The starting design is an antibody Fv modelled against part of the histone-lysine N-methyltransferase SETMAR.

Target: MSESNIEIRYILKFYYKKGKNATQAAKKICDVYGPNAVSVRVAQNWFKRFQSGNFDVKDEPRSGRPVTDKVVVDAILEKIEQDRRISSYDIAEELGIDHKTVLTHLKKSWIYKKAW

Starting design: VH: EVQLEESGGGLVTPGGSLRLSCAASGYTSSSRSRSWVRQTPEKRLEWVAFISSRGRTTSYPDTVKGRFTISRDDAKNTLYLQMSSLQSEDTAMYYCTRMAQLTDNYWGRGTTLTVSS VL: QAVVTQESALTTSPGETVTLTCRSSTGALAKSEYANWVQEKPDHLFTGLIGAYNYRLAGVPVRFSGSLIGGKAALTITGAQTEDEAIYFCALIRRHHTVFGGGTKLTVL

Predicted structure:
């Protein structure tokens, strides 16, 4: 799986937790990342996993993928789920990561702001 | 690599005052929140002061509130703890720390404060 | 406020698996409680081990792992070594303060 595919999976998890359905999530991602970024069928498969309580979006173990990026993204998303009004500064301070890193991930996910 | 070094500990009589300093090195990015933590002779760890990354927020437990003041000078990469009205129960090893929920968990080697008659 | 409770002491042997636990008086620990683990060795050497209940910090041996089990935070050492003899503190890291457990003295014989 590529880096972009894993990023899309984290965004699907975000939309599921915000109460969107799979079709809405797929549309919003494609509006930002291009019409072929994710299919409704792929989004539906991930939403079925989430509904069953399985929120593991990671691929099978593979060499060469940095664990740190995935851990940071998941921690940022968890903070937003806990408090949807939390600032990027608070996320950075509480987690102990650079504010620029938080902003980078939020900019890639700017569709959250437009959806709401 | 983040390295933290405390200084300024010593022997003080009850009612006295003392300022602890903590030099930090290995910082290459934005300012972070900081805390002072003490370990009593009974080996219990107690948080005693917090300061936010930009210094706008400070916090203290009731046991030291009004007697201890945390401050920072980011230009010097230095954290301070001003202590006054010291009592025997303030006797401890004092650590400066950089702790956060996910990644930061850095401790200095500590400086000893003894409050005794 | 919350009282964080740990075993006072545990004894294990080299090569054995041992689990240290951490619980809060206010209820079951969730991911959002941000339980951390810190090791103290002589002389006053404190080393962070685990962030956010299960994140192994950089440089920490892979034999250390963190988890949530039955409403408690757990630190598991798989294949304990003699140098793991230390005091282990659980810490709940809040926005503006930290709550520490009493520490577990681990003896490796």
């Amino acid at each position: 799986m590529s880096e972009s595919n894993i990023e899309i999976r984290y965004i699907l998890k975000f939309y599921y937790k915000k109460g969107k359905n799979a079709t809405q999530a797929a549309k919003k991602i494609c509006d930002v990342y291009g019409p072929n970024a994710v299919s409704v069928r792929v989004a539906q498969n991930w939403f079925k996993r989430f509904q069953s309580g399985n929120f593991d979006v990671k691929d099978e173990p593979r060499s060469g993928r940095p664990v740190t990026d995935k851990v940071v993204v998941d921690a940022i998303l968890e903070k937003i789920e806990q408090d949807r009004r939390i600032s990027s500064y608070d996320i950075a301070e509480e987690l102990g990561i650079d504010h620029k890193t938080v902003l980078t991930h939020l900019k890639k996910s700017w569709i959250y702001k437009k959806a709401w | 690599e983040v390295q933290l070094e405390e200084s300024g500990g010593g022997l003080v009589t009850p009612g006295g005052s003392l300022r602890l300093s903590c030099a930090a090195s290995g910082y290459t990015s934005s300012s972070r929140s900081r805390s002072w933590v003490r370990q009593t002779p009974e080996k219990r760890l107690e948080w005693v002061a917090f300061i936010s990354s930009r210094g706008r927020t400070t916090s203290y437990p009731d046991t030291v509130k009004g007697r201890f003041t945390i401050s920072r000078d980011d230009a010097k990469n230095t954290l301070y703890l001003q202590m006054s009205s010291l009592q025997s129960e303030d006797t401890a090893m004092y650590y400066c720390t950089r702790m956060a929920q996910l990644t930061d968990n850095y401790w200095g080697r500590g400086t000893t404060l003894t409050v005794s008659s | 406020q919350a009282v964080v409770t740990q075993e006072s002491a545990l004894t294990t042997s080299p090569g054995e698996t041992v689990t240290l636990t951490c619980r809060s008086s206010t209820g079951a620990l969730a991911k959002s409680e941000y339980a951390n683990w810190v090791q103290e060795k002589p002389d006053h050497l404190f080393t962070g081990l685990i962030g956010a209940y299960n994140y192994r910090l950089a440089g920490v041996p892979v034999r250390f792992s963190g988890s949530l089990i039955g409403g408690k935070a757990a630190l598991t050492i798989t294949g304990a070594q003699t140098e793991d003899e230390a005091i282990y503190f659980c810490a709940l890291i809040r926005r503006h303060h930290t709550v520490f457990g009493g520490g577990t003295k681990l003896t490796v014989l």

All structures and binding effects here are computed and await experimental confirmation. Numbering is sequential along each chain. Binder residues are marked VH or VL, and unmarked residues belong to the target.

The Fv centres on target residues E93 to D98, where a helix ends in a loop. In CDR-H3, the backbone of VH Q101 hydrogen-bonds to that of E94, while those of VH L102 and VH T103 bond to that of L95. VH S53 hydrogen-bonds to E93, and VH R32 forms a salt bridge with D98. VL R95 pairs with E94, VL Y34 hydrogen-bonds to K79 and Q82, and VL Y55 rests against V71.

## Candidate 1

With VH S53Y + VH L102D + VL R95Y, predicted binding drops sharply. No reliable pose emerges, so any explanation rests on the old contacts. Aspartate would put a charge against hydrophobic L95, and tyrosine cannot reproduce the salt bridge from VL R95 to E94.

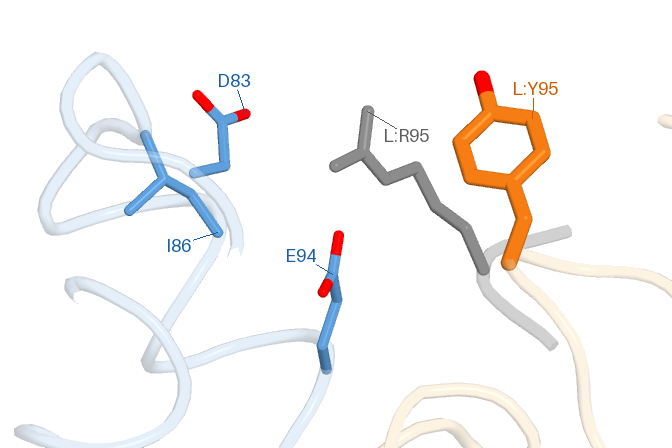
VL R95Y is overlaid near target D83, I86 and E94, with the old side chain gray, the new one orange and target residues blue. The close-ups each come from a single predicted structure, whose polar contacts are dashed; the description keeps to bonds found in a majority of the models.

## Candidate 2

The VH L102Y + VL Y34D variant is predicted to bind far less tightly than the current lead, still the starting design. Its placement is uncertain. Tyrosine may be too bulky beside L95, and the short aspartate may not reach K79 and Q82 as VL Y34 does.

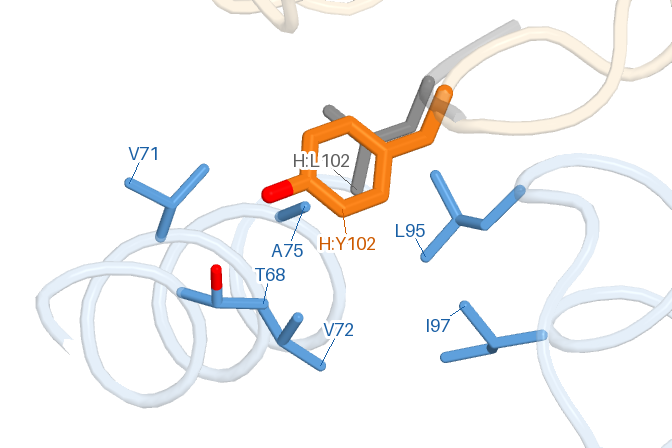
VH L102Y is shown with target T68, V71, V72, A75, L95 and I97.

## Candidate 3

After VH S30R + VH L102F + VL S32Y, the Fv is expected to bind much more loosely. VH S30 only grazes D98 and H99, as VL S32 does Q82. Larger residues there, or a rigid ring against L95, could crowd the interface, though no dependable structure confirms this.

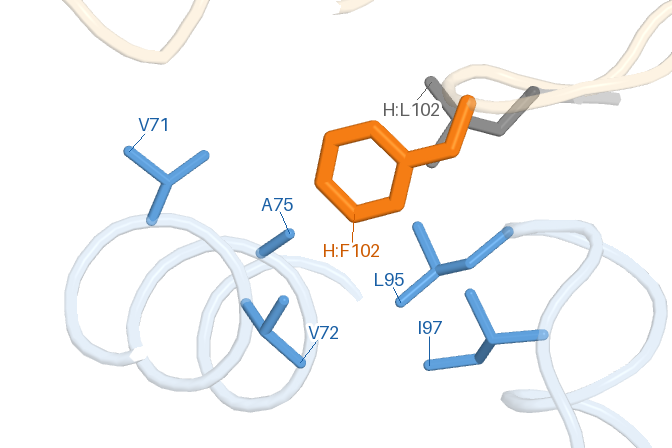
VH L102F is shown with target V71, V72, A75, L95 and I97.

## Candidate 4

Introducing VH A100P + VH L102K greatly lowers computed binding. The variant cannot be placed with confidence. Proline may distort CDR-H3 where alanine skims E93 to G96, and lysine would bring a charge to the nonpolar contact with L95.

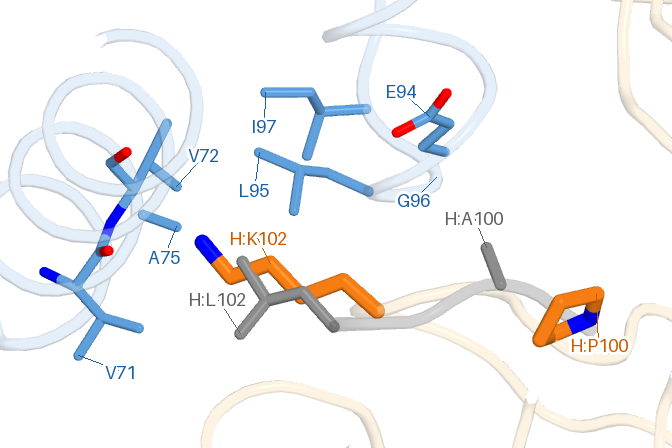
VH A100P + VH L102K is overlaid near target V71, V72, A75, E94, L95, G96 and I97.

## Candidate 5

The modelled complex with VH L102P + VL Y55F is far weaker than that of the current lead. Its geometry is unresolved. Proline lacks an amide hydrogen and restricts the backbone, so it may disrupt pairing with L95. Phenylalanine retains the ring that meets V71 and seems the milder change.

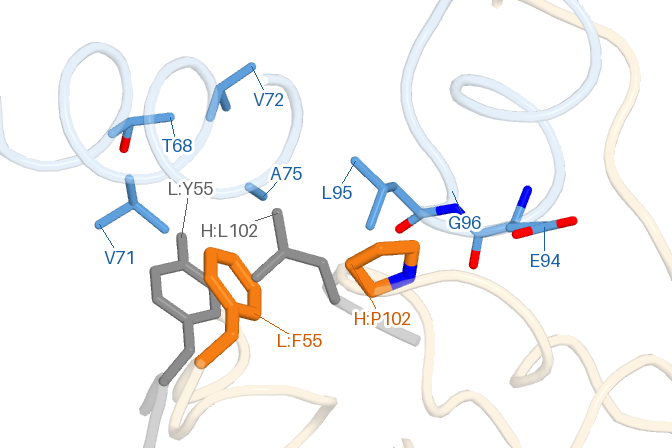
VH L102P + VL Y55F is overlaid near target T68, V71, V72, A75, E94, L95 and G96.

## Candidate 6

After VH R32Y + VL Y34Q + VL R95N, much looser binding is predicted. No trustworthy pose results, but replacing both arginines removes the charges that pair with D98 and E94, a plausible cost on this acidic surface. The hydrogen bonds from VL Y34 to K79 and Q82 may also suffer.

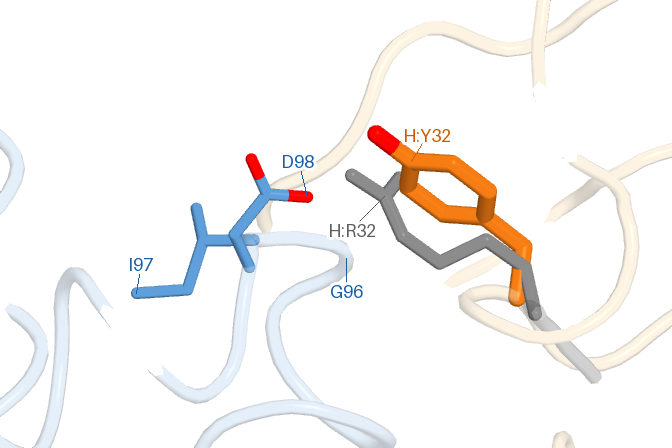
VH R32Y is overlaid near target G96, I97 and D98.

## Candidate 7

With VH S53G + VH L102I + VL E33N, predicted binding rises, and this becomes the current lead. VH I102 keeps the backbone bond and packing with L95 and also reaches V72, suggesting that a branched aliphatic side chain suits this hydrophobic patch. VH G53 gives up a side-chain hydrogen bond to E93 but retains the backbone one, while VL N33 makes no lasting contact.

As the pose shifts, VL Y34 moves its packing from K79 to L95, VH Q101 also meets L95, and VH R32 replaces VH D104 against G96. The gain cannot be assigned to one mutation.

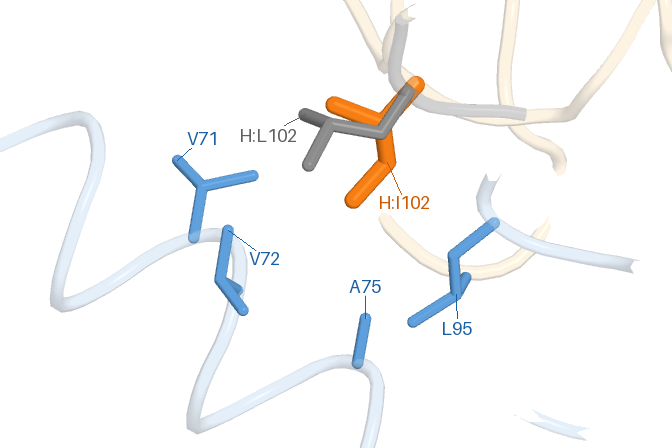
VH L102I is shown with target V71, V72, A75 and L95.

## Candidate 8

The VH G26Y + VH T103P + VL S32A variant is computed to bind far less tightly than the current lead. In the lead, VH T103 hydrogen-bonds to the backbones of L95 and G96, VL S32 lies against E78, and VH G26 has no stable contact. Proline could break the backbone pairing, although the variant has no reliable pose.

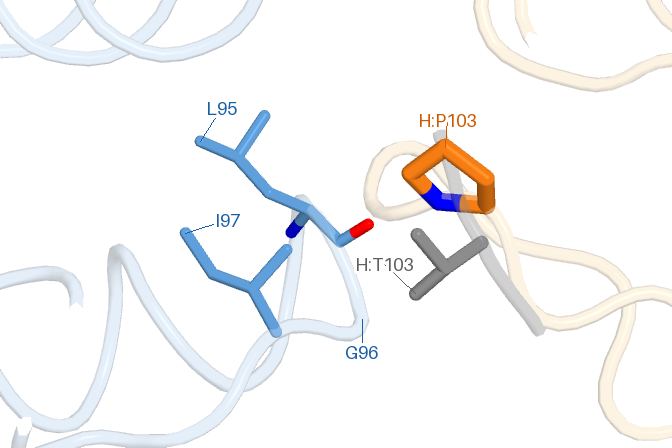
VH T103P is overlaid near target L95, G96 and I97.

## Candidate 9

After VH G55S + VL L29I, the Fv is expected to bind more tightly, and both mutations are carried forward. Neither position consistently touches the target before or after. In the shifted pose, the backbone of VH R54 gains a hydrogen bond to E93, while VH S33 loses its packing there. The effect may be indirect, as the contacts do not clearly explain it.

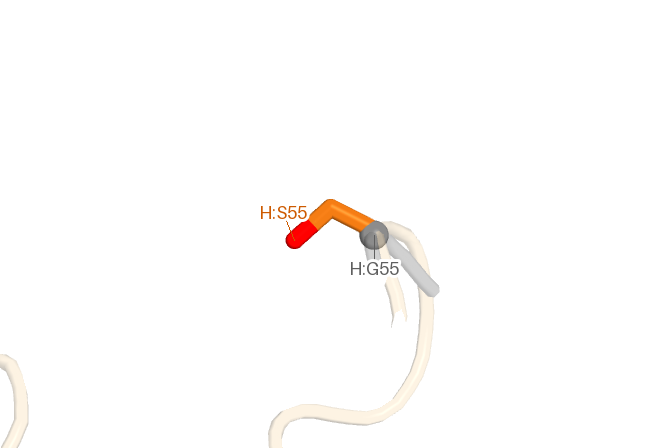
VH G55S is shown with no target residue close enough to draw.

## Candidate 10

Introducing VH Q101I + VL Y34F sharply reduces predicted binding. Isoleucine keeps the backbone bond to E94 but replaces a hydrogen bond to K79 with packing. Phenylalanine lies against A75, E78 and K79, whereas the tyrosine meets L95.

The Fv moves, losing the bond from VH R32 to G96 and the packing of VH T103 with I97 and VL R95 with E94. Nonpolar contact may be a poor substitute for a polar partner beside charged K79.

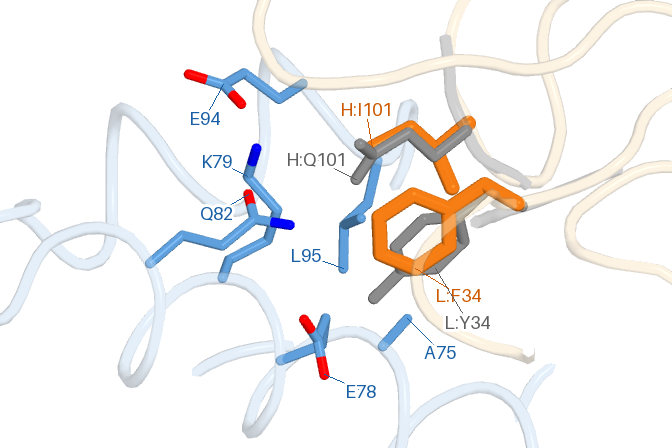
VH Q101I + VL Y34F is shown with target A75, E78, K79, Q82, E94 and L95.

## Candidate 11

The modelled complex with VH S31Y + VH A100H is much weaker than that of the current lead. In the lead, VH A100 sits against L95 and VH S31 brushes E93. Rings may not fit where these small residues sit, but the new arrangement is too uncertain to tell.

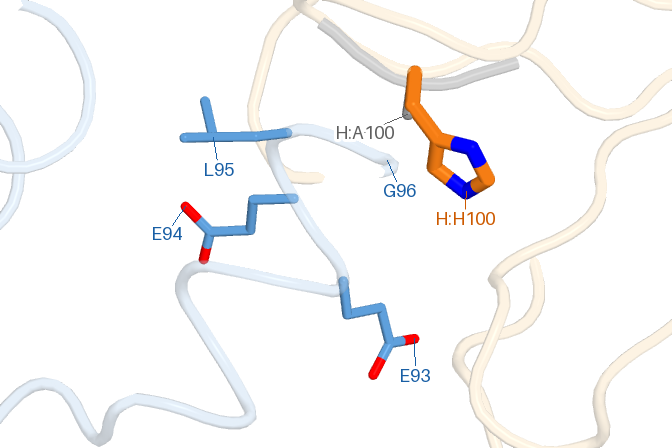
VH A100H is overlaid near target E93, E94, L95 and G96.

## Candidate 12

After VH S52K + VL N54G, tighter binding is predicted, making this the current lead. Where serine scarcely reaches E93, lysine lies along it and forms a salt bridge with D90, plausibly a good match for this acidic stretch of helix. Glycine gives up faint contacts with V67 and V71.

The pose adjusts: VH S33 gains a backbone hydrogen bond to E93 as VH R54 loses its own, VH I102 trades V72 for V67, and VH T103 settles against G96. VH R32 loses its salt bridge with D98, which therefore appears dispensable here. Neither mutation is tested alone.

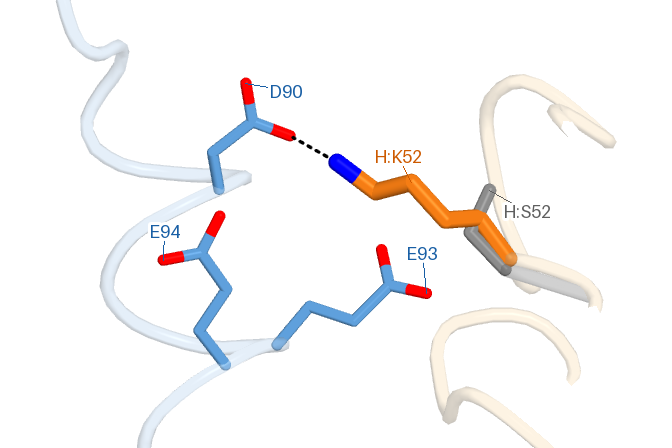
VH S52K is shown with target D90, E93 and E94.

## Candidate 13

With VH T28I + VL Y53M, computed binding goes down. Methionine keeps the tyrosine's contacts with D74 and A75 but exchanges V71 for E78, while VH position 28 remains without a steady contact. Packing is also lost between VH I102 and V67, VH T103 and G96, and VL S32 and E78. The aromatic ring may help seat the Fv on this helix.

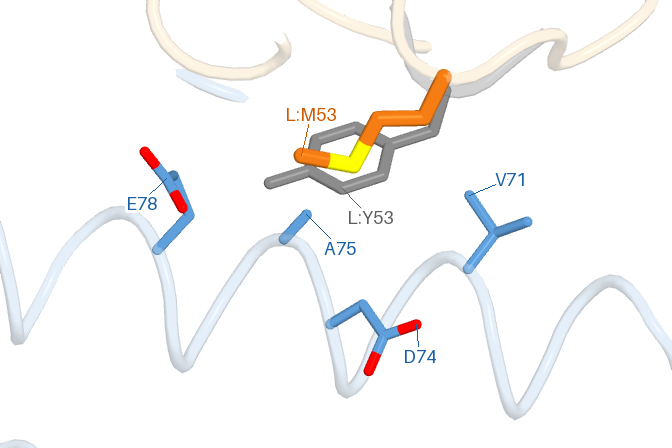
VL Y53M is shown with target V71, D74, A75 and E78.

## Candidate 14

The VH R54K + VH R98W + VH T103P variant is predicted to bind far less tightly than the current lead. It has no well-defined pose. Proline again threatens the bonds to L95 and G96, though replacing VH R54, which leans on Y89, or VH R98, which has no stable target contact, may contribute.

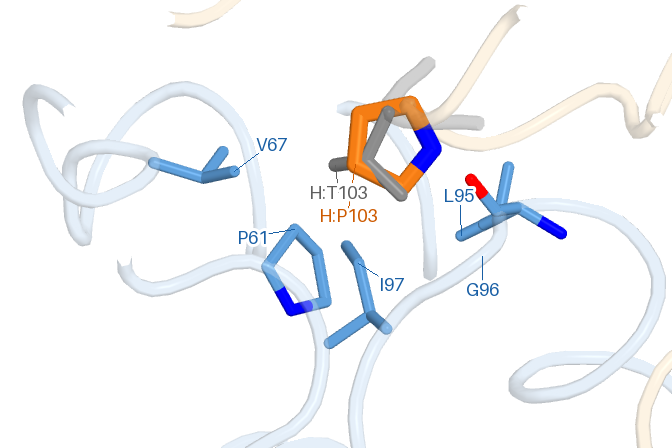
VH T103P is overlaid near target P61, V67, L95, G96 and I97.

## Final design

Candidate 12 is the best overall and is predicted to bind far more tightly than the starting design. It carries VH S52K + VH S53G + VH G55S + VH L102I + VL L29I + VL E33N + VL N54G.

Final design: VH: EVQLEESGGGLVTPGGSLRLSCAASGYTSSSRSRSWVRQTPEKRLEWVAFIKGRSRTTSYPDTVKGRFTISRDDAKNTLYLQMSSLQSEDTAMYYCTRMAQITDNYWGRGTTLTVSS VL: QAVVTQESALTTSPGETVTLTCRSSTGAIAKSNYANWVQEKPDHLFTGLIGAYGYRLAGVPVRFSGSLIGGKAALTITGAQTEDEAIYFCALIRRHHTVFGGGTKLTVL

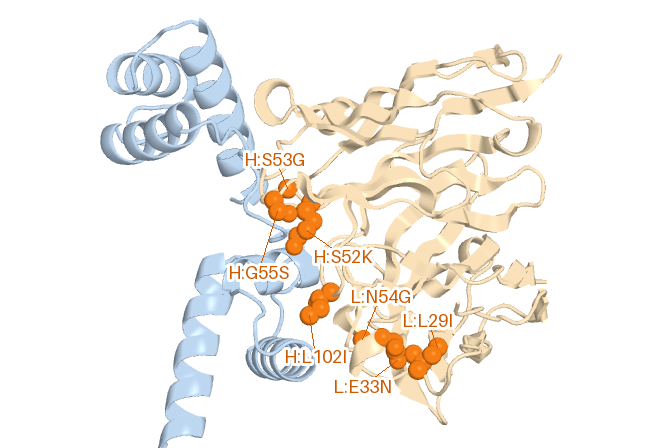
The final complex is shown with the target pale blue, the binder pale orange and side chains that differ from the start as orange spheres.

The predictions favor a CDR-H3 whose backbone, at VH positions 101 to 103, pairs with target E94 and L95. They suggest a small residue at VH 100, a polar partner for K79 at VH 101, and a branched aliphatic residue at VH 102. Around this core, they favor positive charges at VH 52 for D90 and at VL 95 for D83 and E94, with VH R32 against G96 and VH S33 and VH G53 bonding to E93. Tyrosines at VL 34 and VL 53 cover the helix from V71 to Q82.

The predictions disfavor proline in the contacting part of CDR-H3, charged or aromatic residues at VH 102, bulk at VH 100, and removal of polar partners for K79 or E94. Because every candidate combines mutations, each single-position preference remains an inference.